Editing a minibinder against a ribonuclease P protein

The target was the ribonuclease P protein component from Candidatus Woesebacteria.

Target sequence: MTLGRQFTLKKTTEFKEVIKNGKKLNSDSFIFYYLKSADQSNSRFGFIISKKVSNKASLRNRSKRAMSEAVRRIAFTIENPVDCVFVAKSDIIKKYTSDLIHETESIFEKAKLVSK

Starting minibinder: SNDVLFYDVPPEALKSKKLFTKALKKAVKEAKSEGKKEIWLSVKEKDVKLAKKLLGELGLSADEGYFNLDDYEKKVLLRLEMHPDLEEKMNNQ

Predicted complex (target, then binder):
């Protein structure tokens, strides 16, 4: 299951903008880049995973799907539109969607994207 | 973030080792001057093998990164770390 098209970054230039101008936070399974967007009506999300994480495309795709589902389930908690990029780290291949939901909740709180 | 220089590689830079080396030297110089820790080269999927070959001719290797998204653009990242070996290899070109 994937995020709807309106909630995804669609072009590499959009990824570039978030990585260049956004803030960076570390987590166990990913590096989280985020950039608040005054001109967007909703948050948008992108995911990057390298061969260094796994040589097997099936494992990389499973991780992408799990991360996408985690974001889909909790993106509604974000108060103001933000563009986000998750850059996978090697630990992500060991994670279930429930683990990634928890990690993403924690990173949203740390980034102050959600109200307490 | 101030840790990554993201560089979209123009197709013209891939036409020869000379042109690629010139483009990469410029990116390395810029990354160094801005204190970046990595350079991420964005190339079209069809050009990945050529770009990796050109990197290899310079004694470099890069980690491939893949965007998720119904891949609106078919691009791949080639990720390079800024370290003394990279700078030294570029200075020797």
């Amino acid at each position: 299951m994937t995020l709807g098209r309106q909630f995804t970054l669609k072009k590499t230039t959009e990824f570039k903008e978030v990585i260049k101008n956004g803030k960076k936070l570390n987590s166990d399974s990913f590096i989280f880049y985020y950039l608040k967007s005054a001109d967007q009506s909703n948050s948008r999300f992108g995911f990057i995973i390298s061969k260094k994480v796994s040589n097997k495309a099936s494992l990389r795709n499973r991780s992408k799907r799990a991360m996408s589902e985690a974001v889909r389930r909790i993106a509604f908690t974000i108060e103001n539109p933000v563009d986000c990029v998750f850059v996978a780290k090697s630990d992500i291949i060991k994670k279930y969607t429930s683990d990634l939901i928890h990690e993403t909740e924690s990173i949203f709180e740390k980034a102050k994207l959600v109200s307490k | 973030s101030n840790d990554v220089l993201f560089y979209d590689v123009p197709p013209e830079a891939l036409k020869s080792k000379k042109l690629f080396t010139k483009a990469l030297k410029k990116a390395v110089k810029e990354a160094k001057s801005e204190g970046k820790k990595e350079i991420w080269l964005s190339v079209k999927e069809k050009d990945v093998k050529l770009a990796k070959k050109l990197l290899g001719e310079l004694g470099l290797s890069a980690d491939e990164g893949y965007f998720n998204l119904d891949d609106y653009e078919k691009k791949v990242l080639l990720r390079l770390e800024m370290h003394p070996d990279l700078e030294e290899k570029m200075n020797n070109q």

All structures and binding effects here were inferred by computation, not observed in experiments.

The Ser1Tyr mutant was predicted to bind more weakly than the starting design. The binder's Ser1 had made backbone hydrogen bonds with target Ile19 and Gly22 and rested against target Tyr33. With tyrosine there, the model found no reliable placement for the binder, perhaps because the ring crowded this close approach.

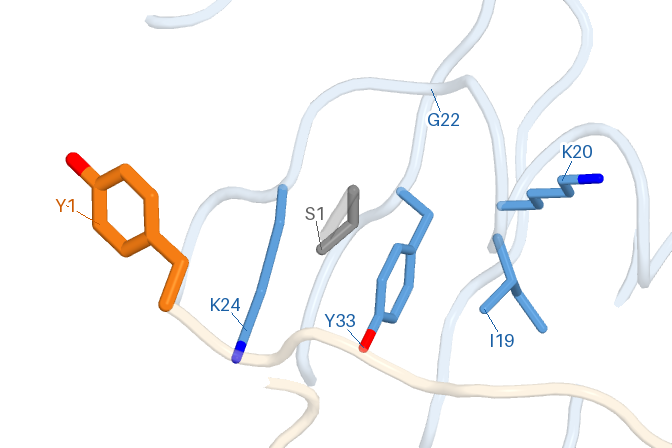
Ser1Tyr, laid onto the earlier pose near target Ile19, Gly22 and Tyr33, with the old side chain gray, the new one orange and target residues blue. Dashes in these pictures mark polar contacts in a single prediction; the description keeps to bonds found in a majority of the models.

Leu69His left predicted binding about the same. In a binder loop, Leu69 lay against target Phe15, and histidine kept that contact while also reaching target Lys10. The added contact brought no evident benefit, so the starting design remained the incumbent.

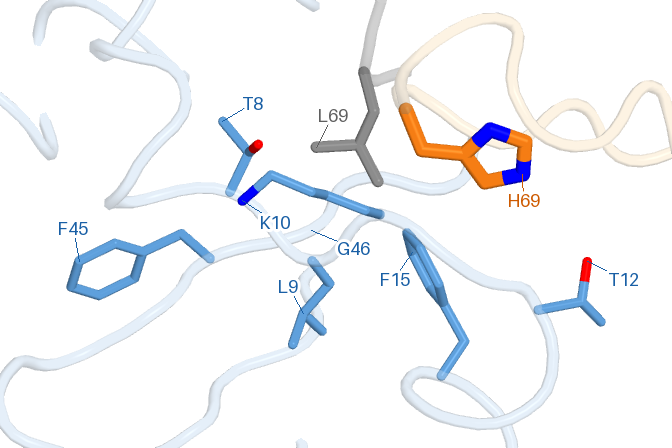
Leu69His with target Leu9, Lys10 and Phe15.

Trp40Met was expected to hurt badly. From the binder's second strand, Trp40 had covered target Ile19 and Val87, whereas the mutant had no dependable pose. Methionine is also hydrophobic, but its thin, flexible chain probably could not replace a broad, rigid ring on this patch.

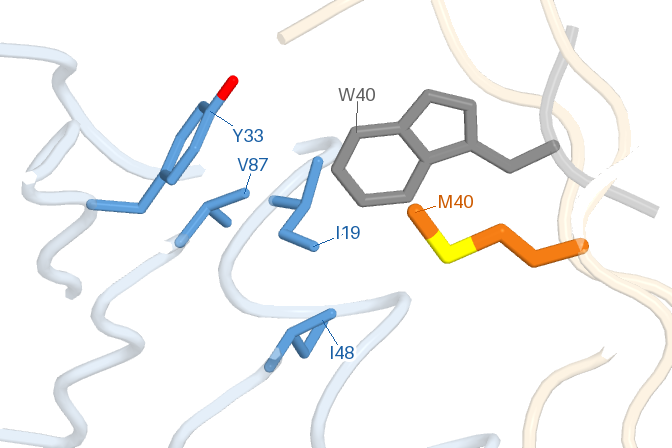
Trp40Met with target Ile19, Tyr33, Ile48 and Val87.

Arg79Val made the design less likely to bind, by the model. Arg79, on the binder's fourth strand, only grazed target Ser50 and Val87, yet the valine mutant could not be placed with certainty. Such light contacts did not explain the loss.

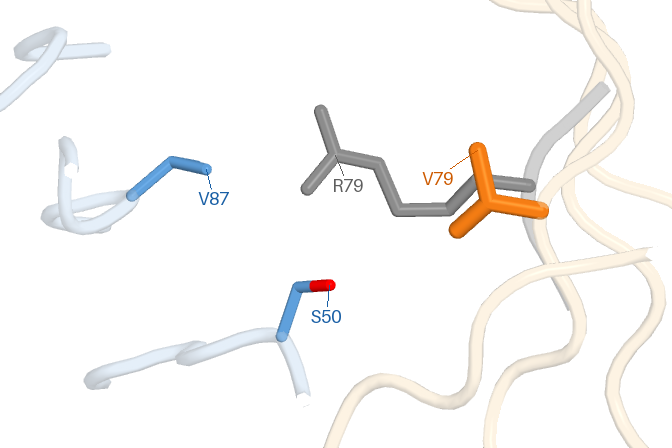
Arg79Val with target Ser50 and Val87.

Asp8His was predicted to weaken binding greatly. Asp8 sat on the binder's first strand, just brushing target Thr12 and Thr13, and histidine left the complex poorly defined. The target is rich in lysine and arginine, so losing a negative charge may have mattered more than the sparse contacts suggested.

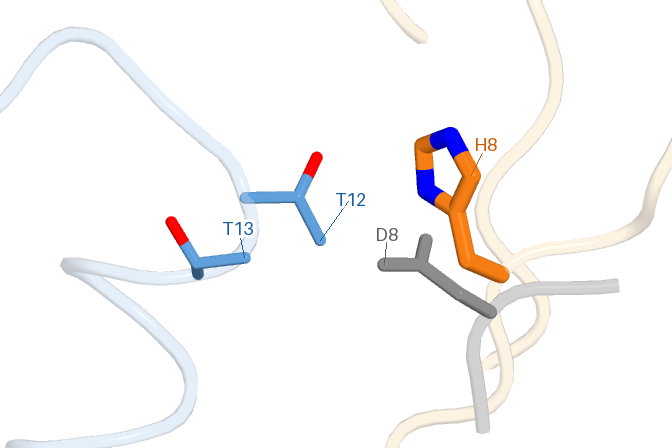
Asp8His with target Thr12 and Thr13.

With Phe6Leu, the binder was predicted to bind far more weakly. Phe6, also on the first strand, had pressed against target Lys16 and Ile19, and no convincing pose emerged with leucine. A flat ring can cover both an isoleucine and the carbon stem of a lysine, which the smaller leucine probably did less well.

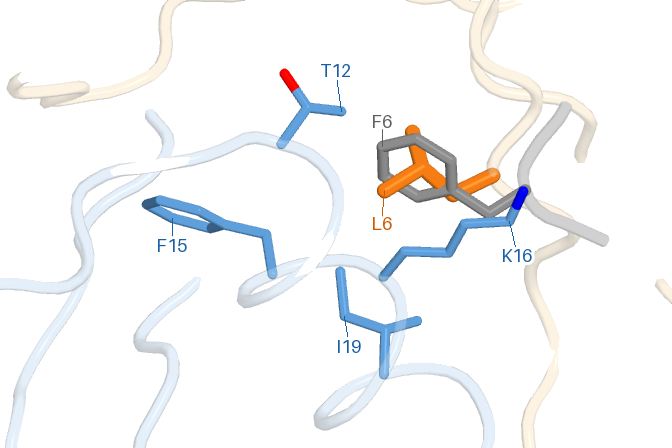
Phe6Leu with target Thr12, Phe15, Lys16 and Ile19.

The Asp8Lys mutant was much less likely to bind, by the model. Reversing the charge beside target Thr12 and Thr13 again left the binder's position uncertain. Both replacements at position 8 were larger than aspartate and neither was acidic, so size, charge or both could have been responsible.

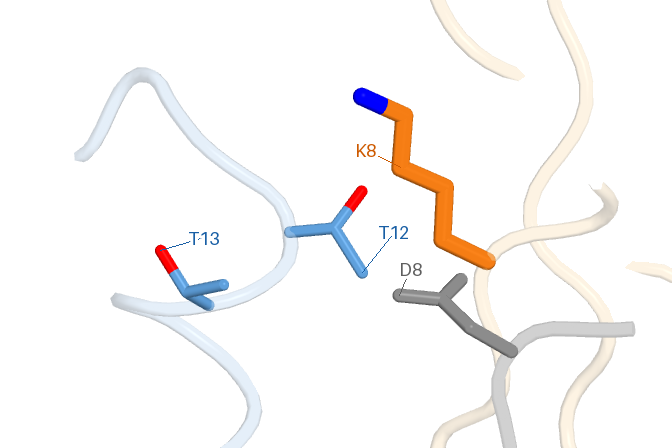
Asp8Lys with target Thr12 and Thr13.

Glu64Gln was expected to hurt. On the binder's third strand, Glu64 formed a backbone hydrogen bond with target Lys51 and lay against that residue. Glutamine has the same backbone and nearly the same shape, yet gave no trustworthy pose. That suggested a role for the negative charge, although Glu64 had shown no salt bridge.

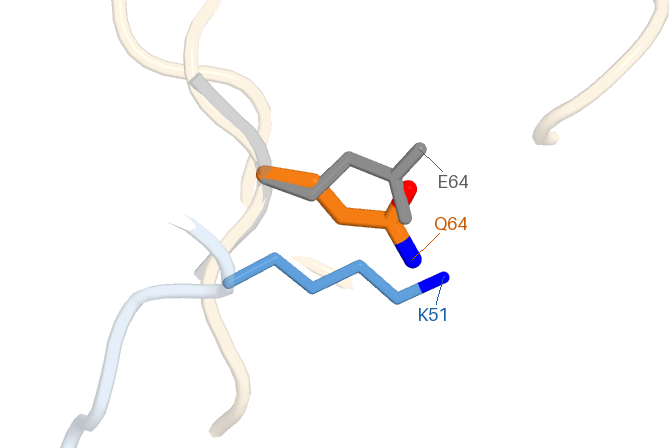
Glu64Gln with target Lys51.

For Glu64Tyr, the prediction was much weaker binding. The arrangement against target Lys51 again gave way to an uncertain pose. Tyrosine removed the charge, as glutamine had, and its added bulk may have accounted for the larger penalty.

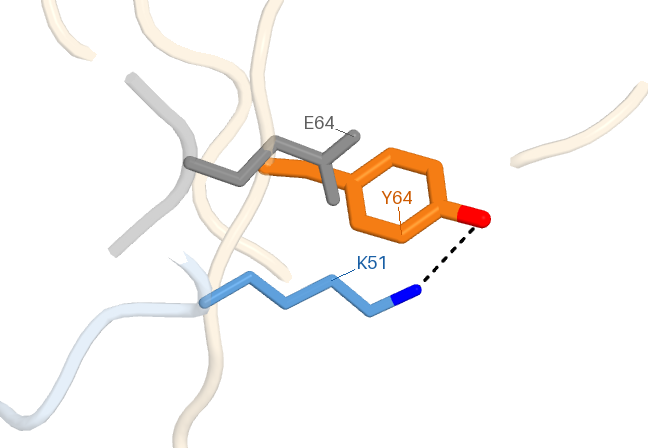
Glu64Tyr with target Lys51.

Ser42Lys left the design far less likely to bind, by the model. Ser42, on the binder's second strand, made only glancing contact with target Thr12, and the mutant had no well-defined binding position. A long, positive side chain may have been both crowded there and repelled by the basic target.

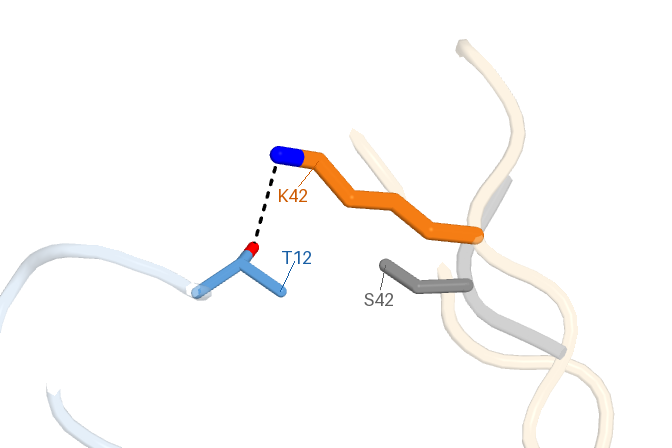
Ser42Lys with target Thr12.

Asp3Tyr was expected to hurt considerably. In the loop at the binder's N-terminus, Asp3 had formed a salt bridge with target Lys24. Neutral tyrosine could not supply that pairing, a plausible reason why the model no longer settled on a pose.

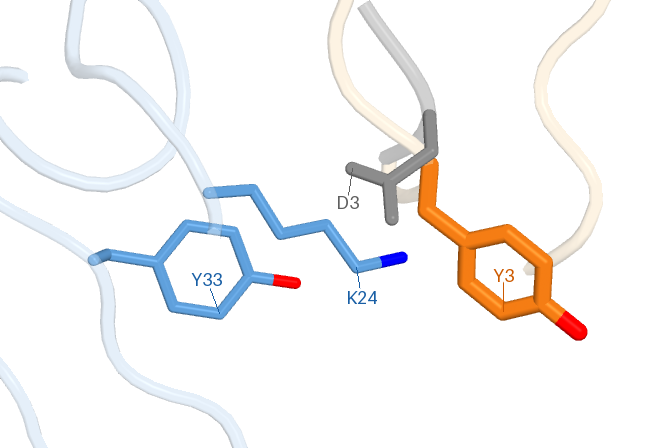
Asp3Tyr with target Lys24 and Tyr33.

The Leu77Pro mutant was predicted to bind much more weakly. Leu77 had reached from the binder's fourth strand to target Ile48, while the mutant could not be positioned reliably. Proline shortens the hydrophobic side chain and lacks the backbone NH used in strand pairing, so it may have damaged the binder's own sheet as well.

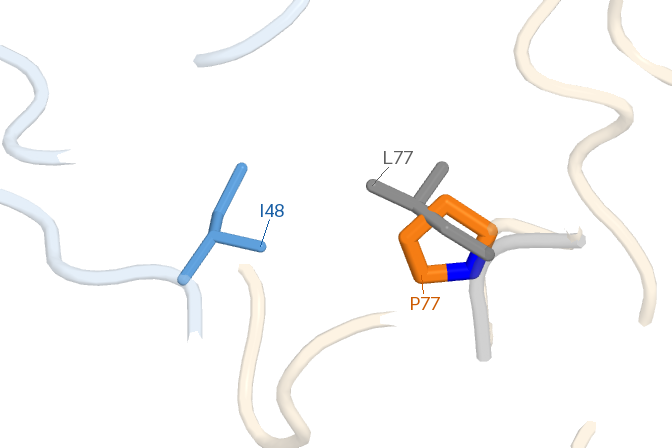
Leu77Pro, laid onto the earlier pose, with target Ile48.

With Leu69Asp, the binder was predicted to bind more tightly. The loop residue gave up its contact with target Phe15 and formed a salt bridge with target Lys64 instead. Since histidine had made no real difference here, a negative charge near the target's basic helix seemed to be the useful feature. This mutant became the incumbent.

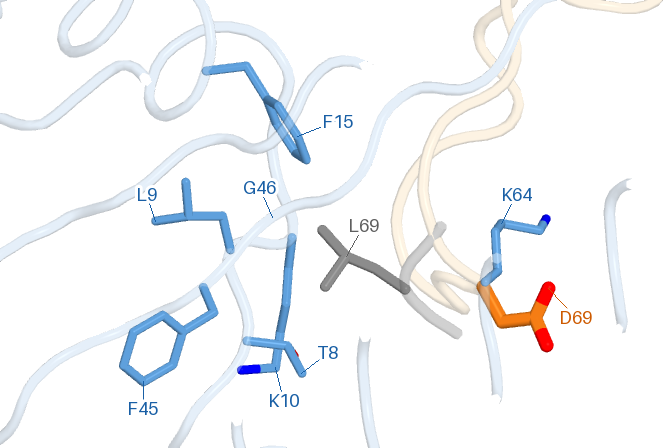
Leu69Asp with target Lys10, Phe15 and Lys64.

Together, Asp70Tyr and Asp71Tyr were expected to hurt relative to the new incumbent. In the same binder loop, Asp70 had skimmed target Leu9 and Lys10, and Asp71 had no consistent partner. Neither tyrosine found a lasting contact, though binder Ser1 gained backbone hydrogen bonds with target Ile19 and Lys20. Losing negative charge may have weakened the overall attraction, but the edits' effects could not be separated, and both were dropped.

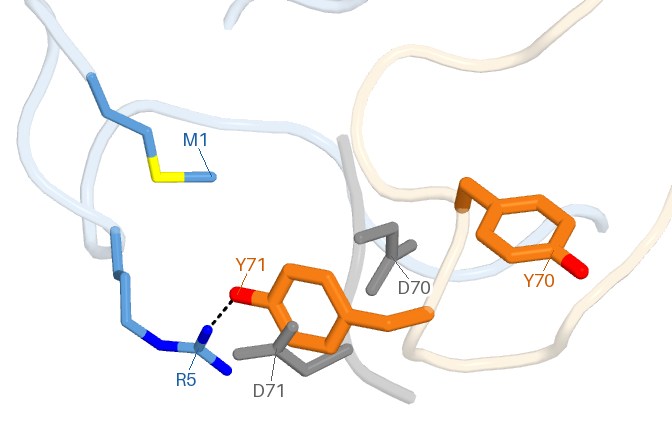
Asp70Tyr and Asp71Tyr, with the old binder laid onto the new pose, near target Met1 and Arg5.

Gly65Met was predicted to tighten binding greatly. On the binder's third strand, Gly65 had scarcely met target Ile49 and Ser50, whereas methionine settled against target Ile48 and Ser50. Elsewhere, binder Ser1 gained a backbone hydrogen bond with target Lys20, and binder Asp63 lost its bond to the backbone of target Lys52. The new packing might have contributed, but glycine is also a poor strand former, and replacing it may have steadied the strand that paired with the target. The edit joined Asp69 in the incumbent.

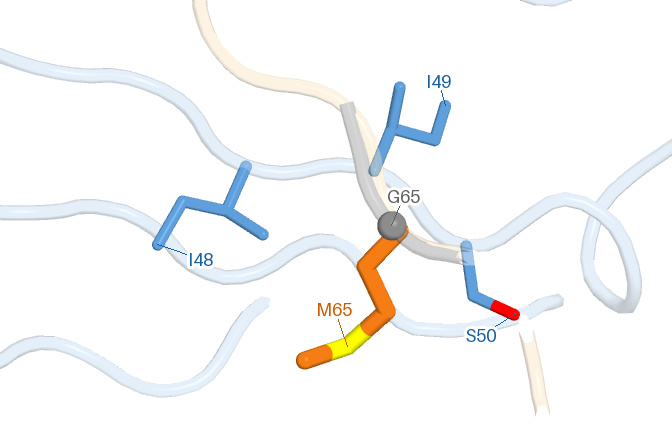
Gly65Met with target Ile48, Ile49 and Ser50.

The Met65Ser mutant was about as likely to bind as the incumbent, by the model. Serine made only faint contact with the target from Ile48 to Lys51, so methionine's packing appeared dispensable. The earlier gain more probably came from replacing the flexible glycine. The incumbent kept Met65.

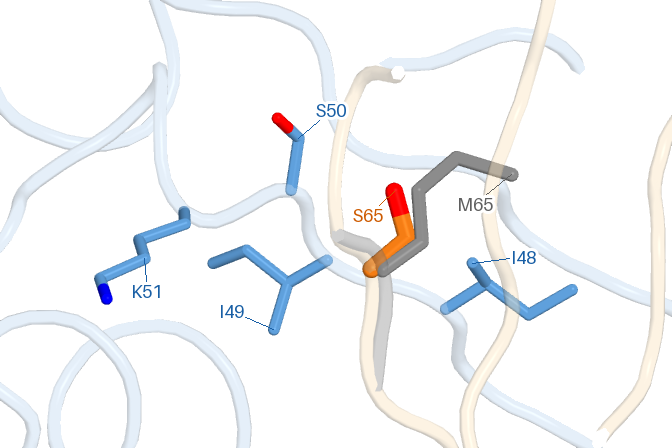
Met65Ser with target Ile48, Ile49, Ser50 and Lys51.

Asp69Glu and Tyr72Val, made together in the binder's loop, were expected to help. Where Asp69 had paired with target Lys64, the longer glutamate lay against target Asn61 and Arg65 and formed a salt bridge with the arginine. Tyr72 had hydrogen-bonded to target Arg5 and leaned on Lys10; valine lost that bond but nestled against target Lys10, Lys11, Thr12 and Phe15. Binder Asp70 also lost a hydrogen bond and packing contact with target Thr8. The loop may have fitted better overall, but neither edit was tried alone, so the credit belonged to the pair. Both were kept.

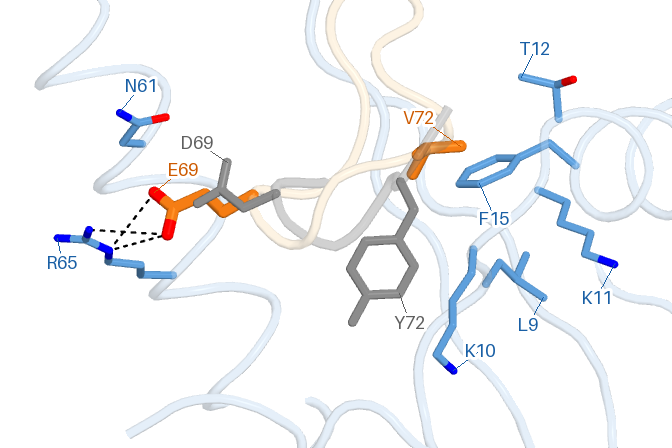
Asp69Glu and Tyr72Val with target Lys10, Lys11, Thr12, Phe15, Asn61 and Arg65.

That mutant was the best design overall. It differed from the start by Gly65Met, Leu69Glu and Tyr72Val, had a confidently modelled interface, and was predicted to bind far more tightly.

Final minibinder: SNDVLFYDVPPEALKSKKLFTKALKKAVKEAKSEGKKEIWLSVKEKDVKLAKKLLGELGLSADEMYFNEDDVEKKVLLRLEMHPDLEEKMNNQ

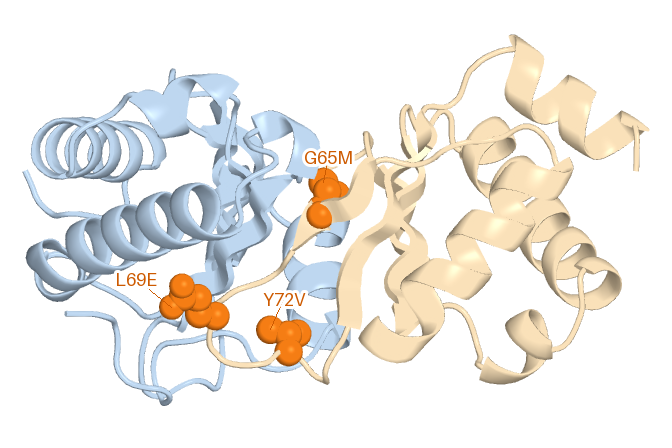
The whole final complex, with the target pale blue, the binder pale orange and the side chains that differ from the start shown as orange spheres.

For this target, the predictions favored a binder built on backbone pairing, with Glu64, Tyr66 and Asn68 bonded to target Lys51, Ile49 and Phe47. Within that stretch, position 65 did better with methionine or serine than with glycine. Hydrophobic packing accompanied the pairing: the large rings of binder Phe6 and Trp40 covered target Ile19, while binder Phe67 and Leu77 met target Ile48. Small residues were preferred at binder positions 1 and 42.

Around this core, the predictions favored acidic side chains on the binder: Asp3 facing target Lys24, Asp8 beside Thr12, Glu64 beside Lys51, and an acid at position 69 reaching Lys64 or Arg65. The best loop combined Glu69 with a compact Val72 near target Phe15. The edits to avoid, by the model, were those that shrank the aromatic anchors, traded these acids for neutral or positive residues, put tyrosines at both 70 and 71, added bulk at 1 or 42, replaced Arg79 with valine, or placed proline in the strand at 77.